An arginine on a loop of damage-inducible protein DinB stands out at this binding site: the starting minibinder surrounds it with side chains from two helices and a long tail. The structures and outcomes described here are computational predictions, and none comes from an assay.

Target sequence: MVALTGEELVAWNDKTAEQWRNLLETHPHLLALPCDVAGVKTVGELMQHIVAAQLRYAERLCGLPATPYEEIRYGTAAEVFATHVQGMDLFRRLIADSAYNWEEEVEFVTRRAGSLMATRKTFFIHAMTHGIRHYAQLATLVRQHGVAPDWPMDYLFMGARWA

Starting binder: LIEQYEAIYARALELAGGDEDKFADLLTDGAKPLLRAARARGLDTTEVKRRHQEIIMSLPNFDPDRDEVPAEESVDN

That arginine is target R112, in a loop spanning T110 to G114. The binder's tail also reaches target helices bearing H49, R56, Y57, H126 and H130. Each design is made from, and compared with, the best so far, called the incumbent. Changed residues always belong to the binder, and the partners they contact belong to the target.

## Design 1

D25P replaces a second-helix aspartate that forms salt bridges with target R111 and R112, while F62M replaces a tail phenylalanine lying against R112 and A113. The design scores far below the incumbent and has no reliable pose. Proline removes the charge and may disrupt the helix, though either change could be responsible.

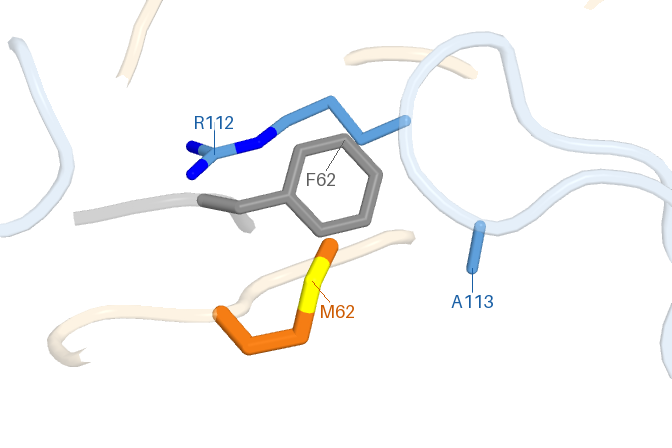
F62M near target R112 and A113, with the old side chain gray, the new one orange and target residues blue. Dashes in these pictures mark polar contacts in a single prediction; a bond that most other predictions lack is treated as absent in the text.

## Design 2

D25E lengthens the same acid, and P70K replaces a proline grazing target V109. D67L removes an aspartate that hydrogen-bonds to the R111 and R112 backbone and pairs with R112's charge. Computed binding goes down sharply, leaving the pose uncertain. Trading an acid for leucine and adding lysine probably suits these arginines poorly.

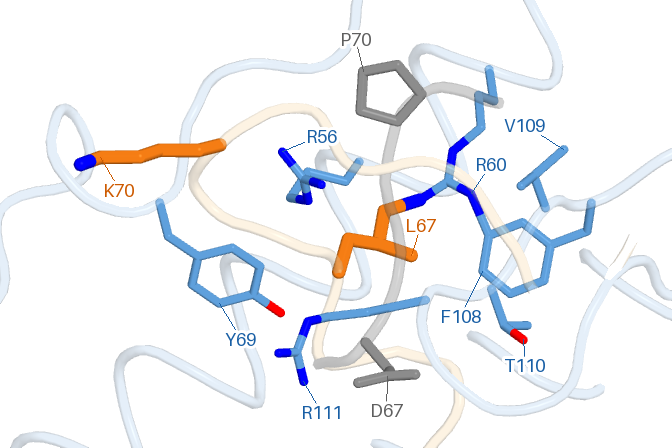
D67L and P70K near target F108 to R111.

## Design 3

D65G, R66T and S74D all alter the tail. D65 hydrogen-bonds to target Y57, H126 and H130, R66 rests against V40 and H49, and S74 bonds to the T110 backbone. Predicted affinity falls steeply. Without a dependable pose, the loss cannot be traced to any one position.

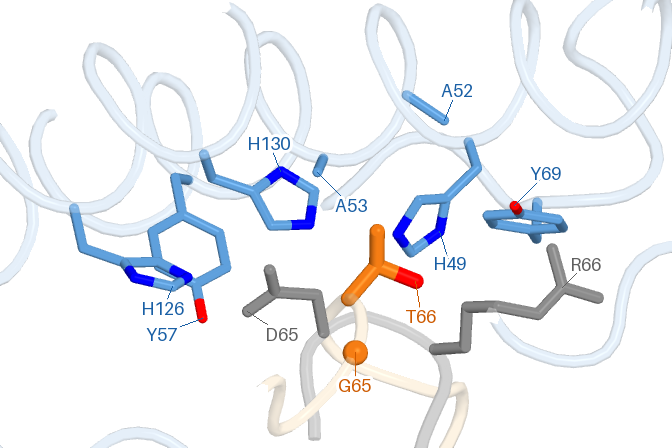
R66T and D65G near target H49, Y57, H126 and H130.

## Design 4

D63S shortens a residue that touches target A38 and hydrogen-bonds to H49, and D67Q neutralizes the acid beside R112. The pair ranks lower. Serine only brushes H49, and glutamine keeps the main-chain pairing with R111 but loses the salt bridge. Binder D65 also releases Y57 and H126, suggesting a loosened polar network.

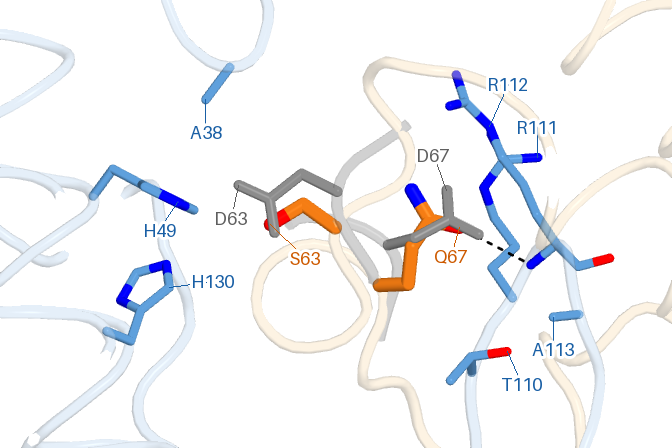
D67Q and D63S near target H49, R111 and R112.

## Design 5

D63N makes an amide of the acid bonded to target H49. A71I enlarges a residue skimming V109, and S74M removes the hydroxyl beside T110. This combination scores far below the incumbent. Its placement is unreliable, so crowding by the larger side chains is only a guess.

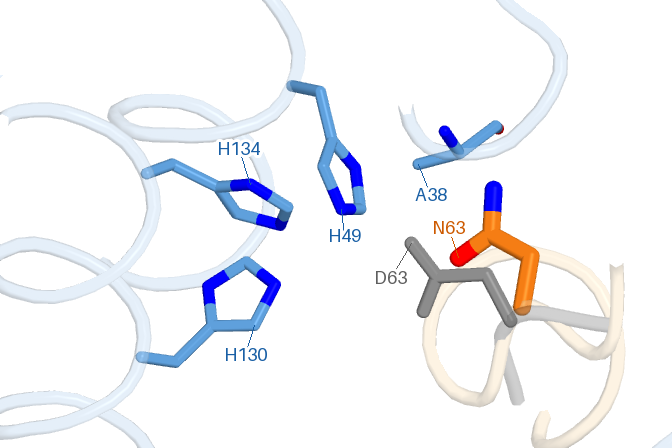
D63N, laid onto the earlier pose, near target A38 and H49.

## Design 6

E68Q neutralizes a glutamate that touches target F108 and forms salt bridges with R56 and R60. V75Y enlarges a valine that meets R112 and pairs with the R111 backbone. Predicted affinity is about unchanged, and the incumbent stays. Q68 keeps only F108, while Y75 spreads across R111 to G114. Either the bridges matter little or the ring compensates.

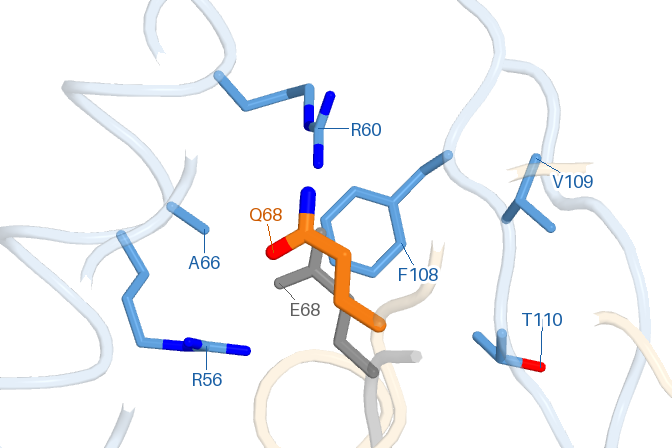
E68Q near target R56, R60 and F108.

## Design 7

R66F replaces the arginine against target V40 and H49, and D67Q again removes R112's acidic partner. Computed binding goes down by a wide margin. F66 lies against A38 and H49, while the position 67 salt bridge and binder F62's contact with R112 disappear. A weaker hold on R112 may be the cost shared with design 4.

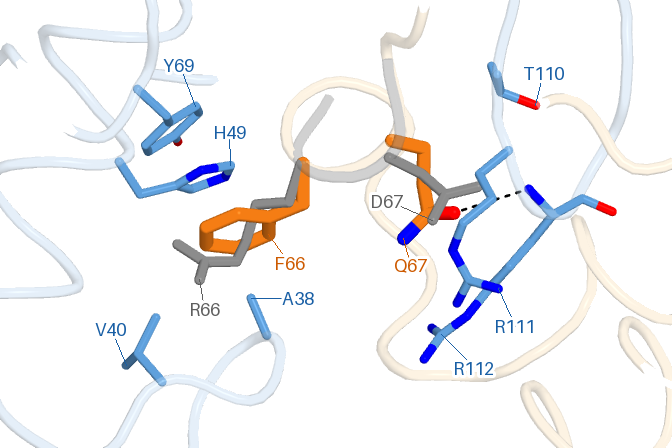
D67Q and R66F near target A38, H49 and R112.

## Design 8

I56L reshapes a third-helix side chain lying against target R112 and A113, alongside A71I near V109. The result ranks much lower, with no trustworthy pose. A71I also appears in design 5, which makes bulk there a suspect without clearing the leucine.

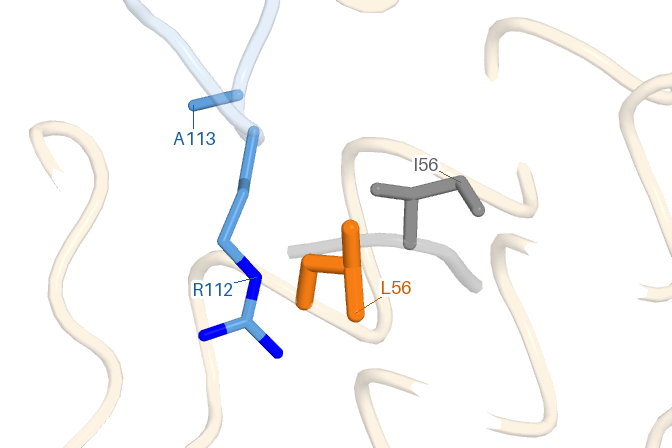
I56L near target R112 and A113.

## Design 9

E68M replaces the glutamate paired with target R56 and R60, and V75Y returns beside R111 and R112. Predicted affinity rises, and both changes enter the incumbent. M68 contacts Y57, F108 and T110 and bonds to R56 through its backbone, while Y75 covers R112 and A113. Only position 68 differs from design 6, so methionine outperforms glutamine here, probably by fitting the aromatic surroundings better.

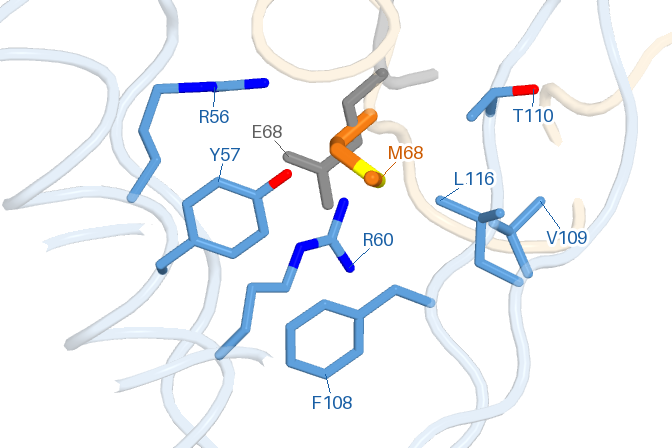
E68M near target R56, Y57, F108 and T110.

## Design 10

F62Y adds a hydroxyl to the ring against target R112 and A113. P64Y and E73R replace residues that merely brush T110 and R111, respectively. The design scores above the incumbent and replaces it. Y62 keeps its packing and gains a hydrogen bond to T110, a plausible but unisolated cause. Y64 makes only light contact, and R73 sits near the like-charged R111.

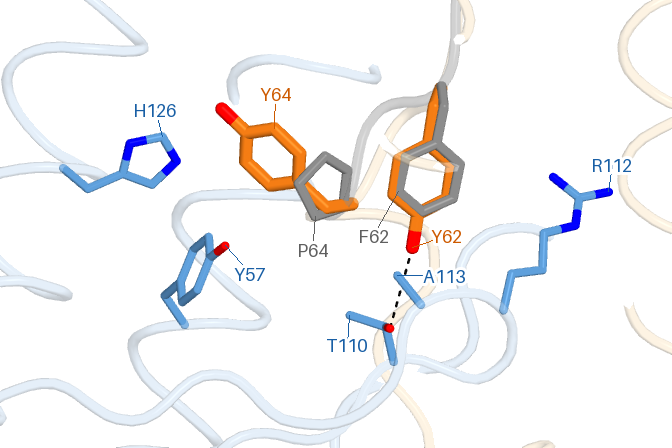
F62Y and P64Y near target Y57, T110 and R112.

## Design 11

T28S trims a residue against target R112, Y64F removes a hydroxyl from a ring near Y57, T110 and H126, and A71S adds one near V109. Computed binding goes down. S28 bonds to the R111 backbone and F64 meets T110 and L116, but these gains may not repay the lost bonds from binder Y62 to T110 and binder R66 to R56.

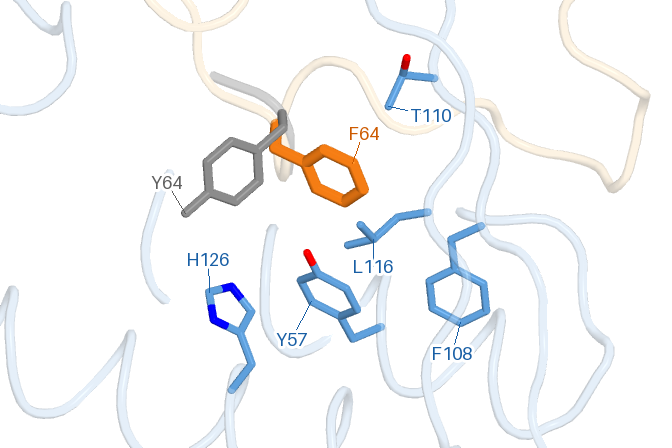
Y64F near target T110 and L116.

## Design 12

P70A and N77R change tail residues with no lasting target contact. Predicted affinity falls a long way. The pose shifts: A70 meets target R111, R77 finds no steady partner, and binder Y62 loses T110 and R112. The proline may have been holding the tail in shape.

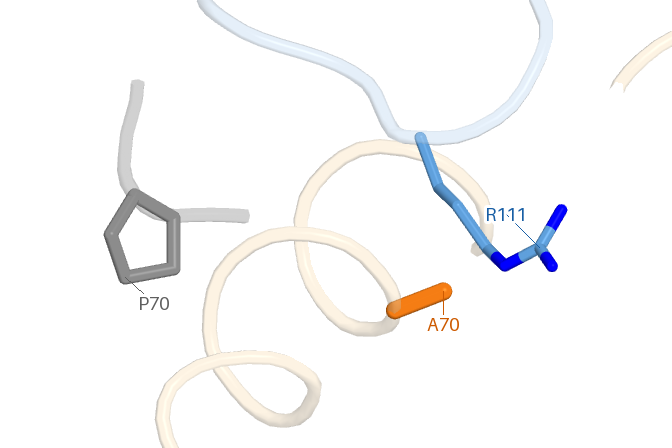
P70A near target R111, with the old binder laid onto the new pose.

## Design 13

I56F puts a ring where isoleucine meets target R112 and A113, and N61S shortens a residue bonded to the G39 backbone. Together they rank lower. F56 keeps both partners, but S61 loses contact and binder Y62 leaves T110 and R112, perhaps displaced by the larger neighbour.

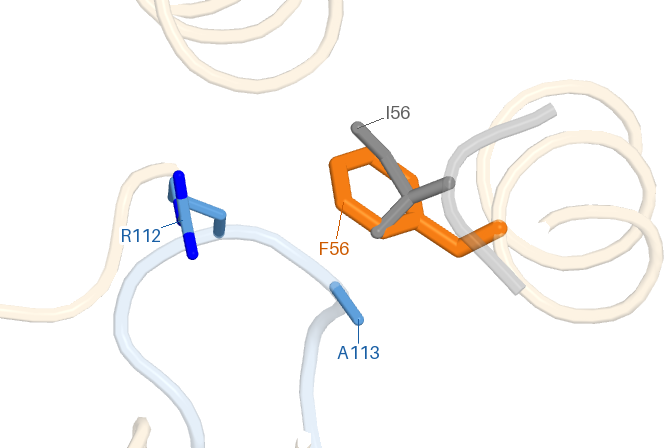
I56F near target R112 and A113.

## Design 14

T28V removes a hydroxyl beside target R112, M68Q replaces the methionine against R56, Y57 and F108, and R73E reverses the charge near R111. The design ranks about level and is not kept. V28 still meets R112, Q68 retains F108 and the backbone bond to R56, and E73 only grazes R111. Methionine's earlier advantage may depend on context or be offset here.

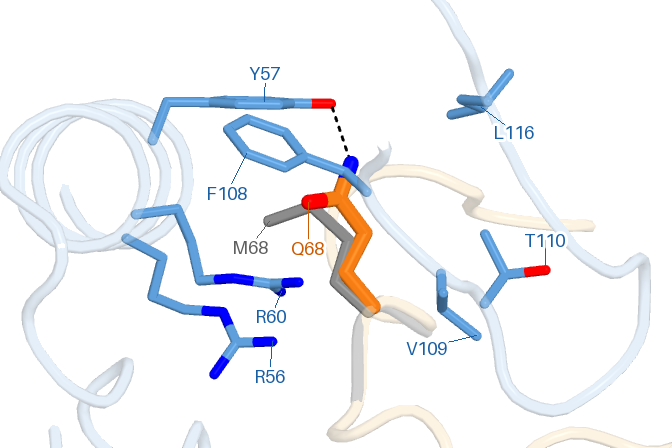
M68Q near target R56, Y57 and F108.

## Design 15

D67E lengthens the acid lying along target T110 to R112, and S74A removes a hydroxyl lightly touching that loop. The pair scores well below the incumbent, by a large margin. E67 forms salt bridges with R111 and R112, yet binder Y62 loses T110 and R112. Charge alone seems insufficient, and aspartate's short reach may matter.

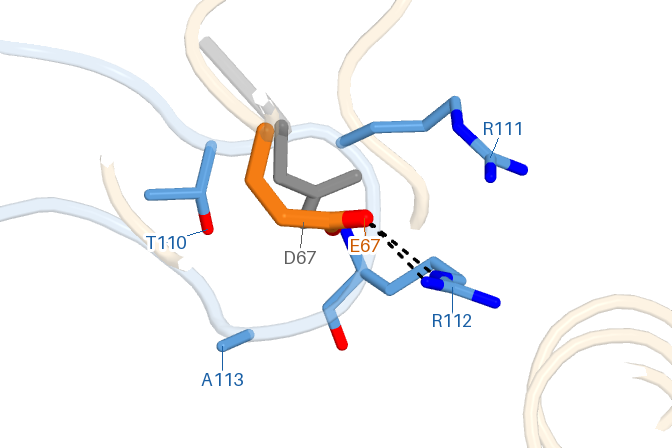
D67E near target T110 to A113.

## Design 16

D25I replaces the helix acid paired with target R111 and R112, while A71V adds bulk near V109. Computed binding goes down heavily. V71 gains contact with V109, but I25 has no steady partner, and binder D21 and A24 also release R112. Losing this acidic anchor is a likely contributor.

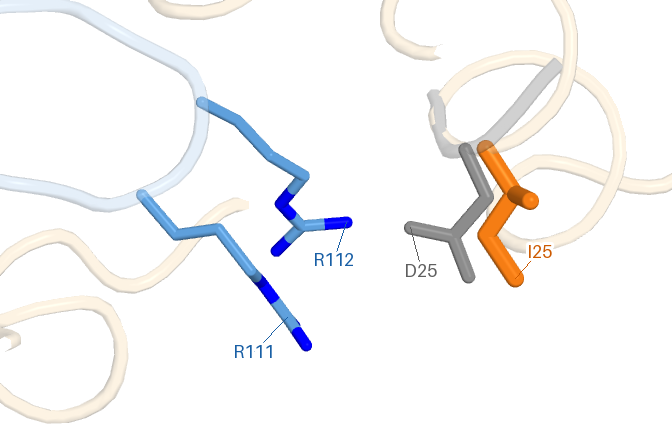
D25I near target R111 and R112.

## Design 17

A24P alters a helix residue against target R112, A71G trims one near V109, and R73E reverses the charge beside R111. Predicted affinity falls. All the new residues make only glancing contact, and binder D21 loses its salt bridge to R112, possibly because proline distorts the helix.

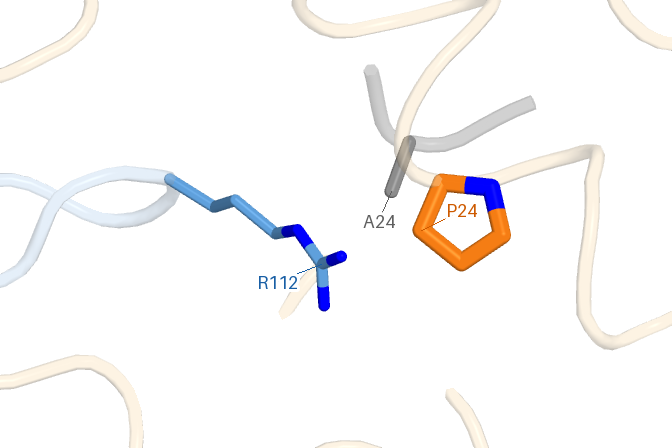
A24P near target R112.

## Design 18

D21M replaces an aspartate salt-bridged to target R112, and N77R changes the unengaged last residue. The design ranks higher and becomes the incumbent. M21 lies against R112, which regains a salt bridge with binder D67. R77 pairs with E107 and hydrogen-bonds to S115, plausibly tethering the tail's end. It makes neither contact in design 12, so any benefit seems to depend on the surrounding sequence.

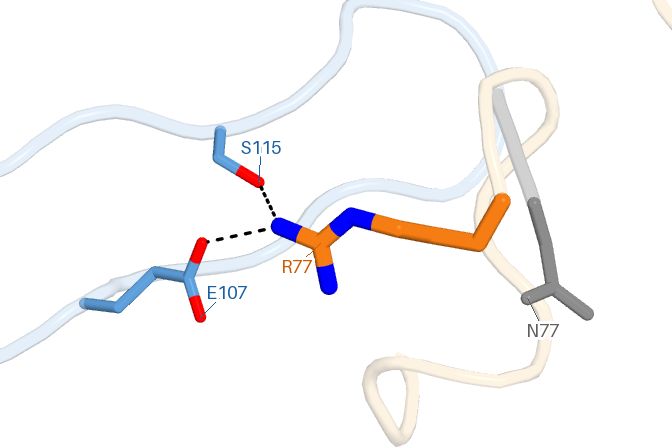
N77R near target E107 and S115.

## Design 19

Y64P restores proline in place of a lightly engaged ring, and D65A removes the acid bonded to target Y57, H126 and H130. Computed binding holds roughly steady, so the incumbent remains. P64 skims F108 and T110, A65 touches Y57 and H130, and binder D29 gains a salt bridge with R111. The D65 hydrogen bonds appear dispensable in this setting.

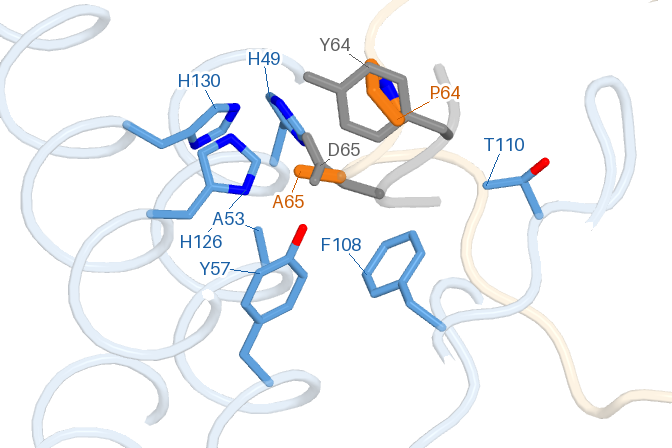
D65A and Y64P near target Y57, H126 and H130.

## What the target wants

Design 18 is the overall best, carrying D21M, F62Y, P64Y, E68M, E73R, V75Y and N77R. It ranks far higher than the start, and its interface is predicted with confidence.

Final binder: LIEQYEAIYARALELAGGDEMKFADLLTDGAKPLLRAARARGLDTTEVKRRHQEIIMSLPNYDYDRDMVPAERSYDR

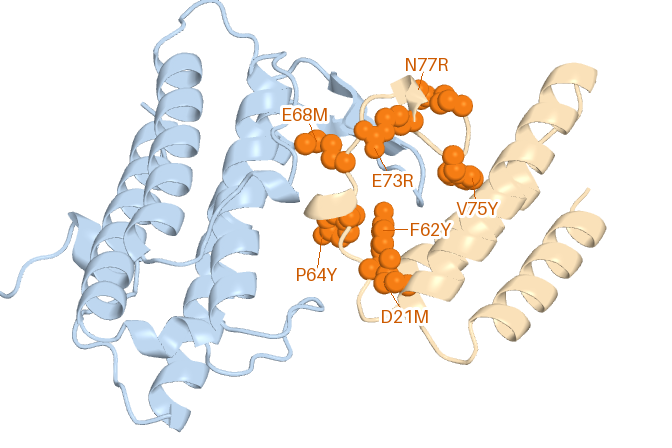
The final complex, with the target pale blue, the binder pale orange and side chains differing from the start as orange spheres.

The predictions favor enclosing the target's T110 to A113 loop with both charge and packing. On the binder, that means short acids at 25 and 67, with M21, I56 and tyrosines at 62 and 75 around target R112. Binder D67, V69 and Y75 pair main chain to main chain with target V109 and R111. Methionine at 68 suits the patch around target F108, and arginine at 77 can reach E107. Binder positions 28, 64, 65 and 73 look more tolerant.

The predictions disfavor replacing binder D25, D67, I56 or P70, putting proline in the second helix, or enlarging A71, although each was tried only alongside other changes. Extra contacts are no guarantee of higher predicted affinity, particularly when binder Y62 loses its hydrogen bond to target T110.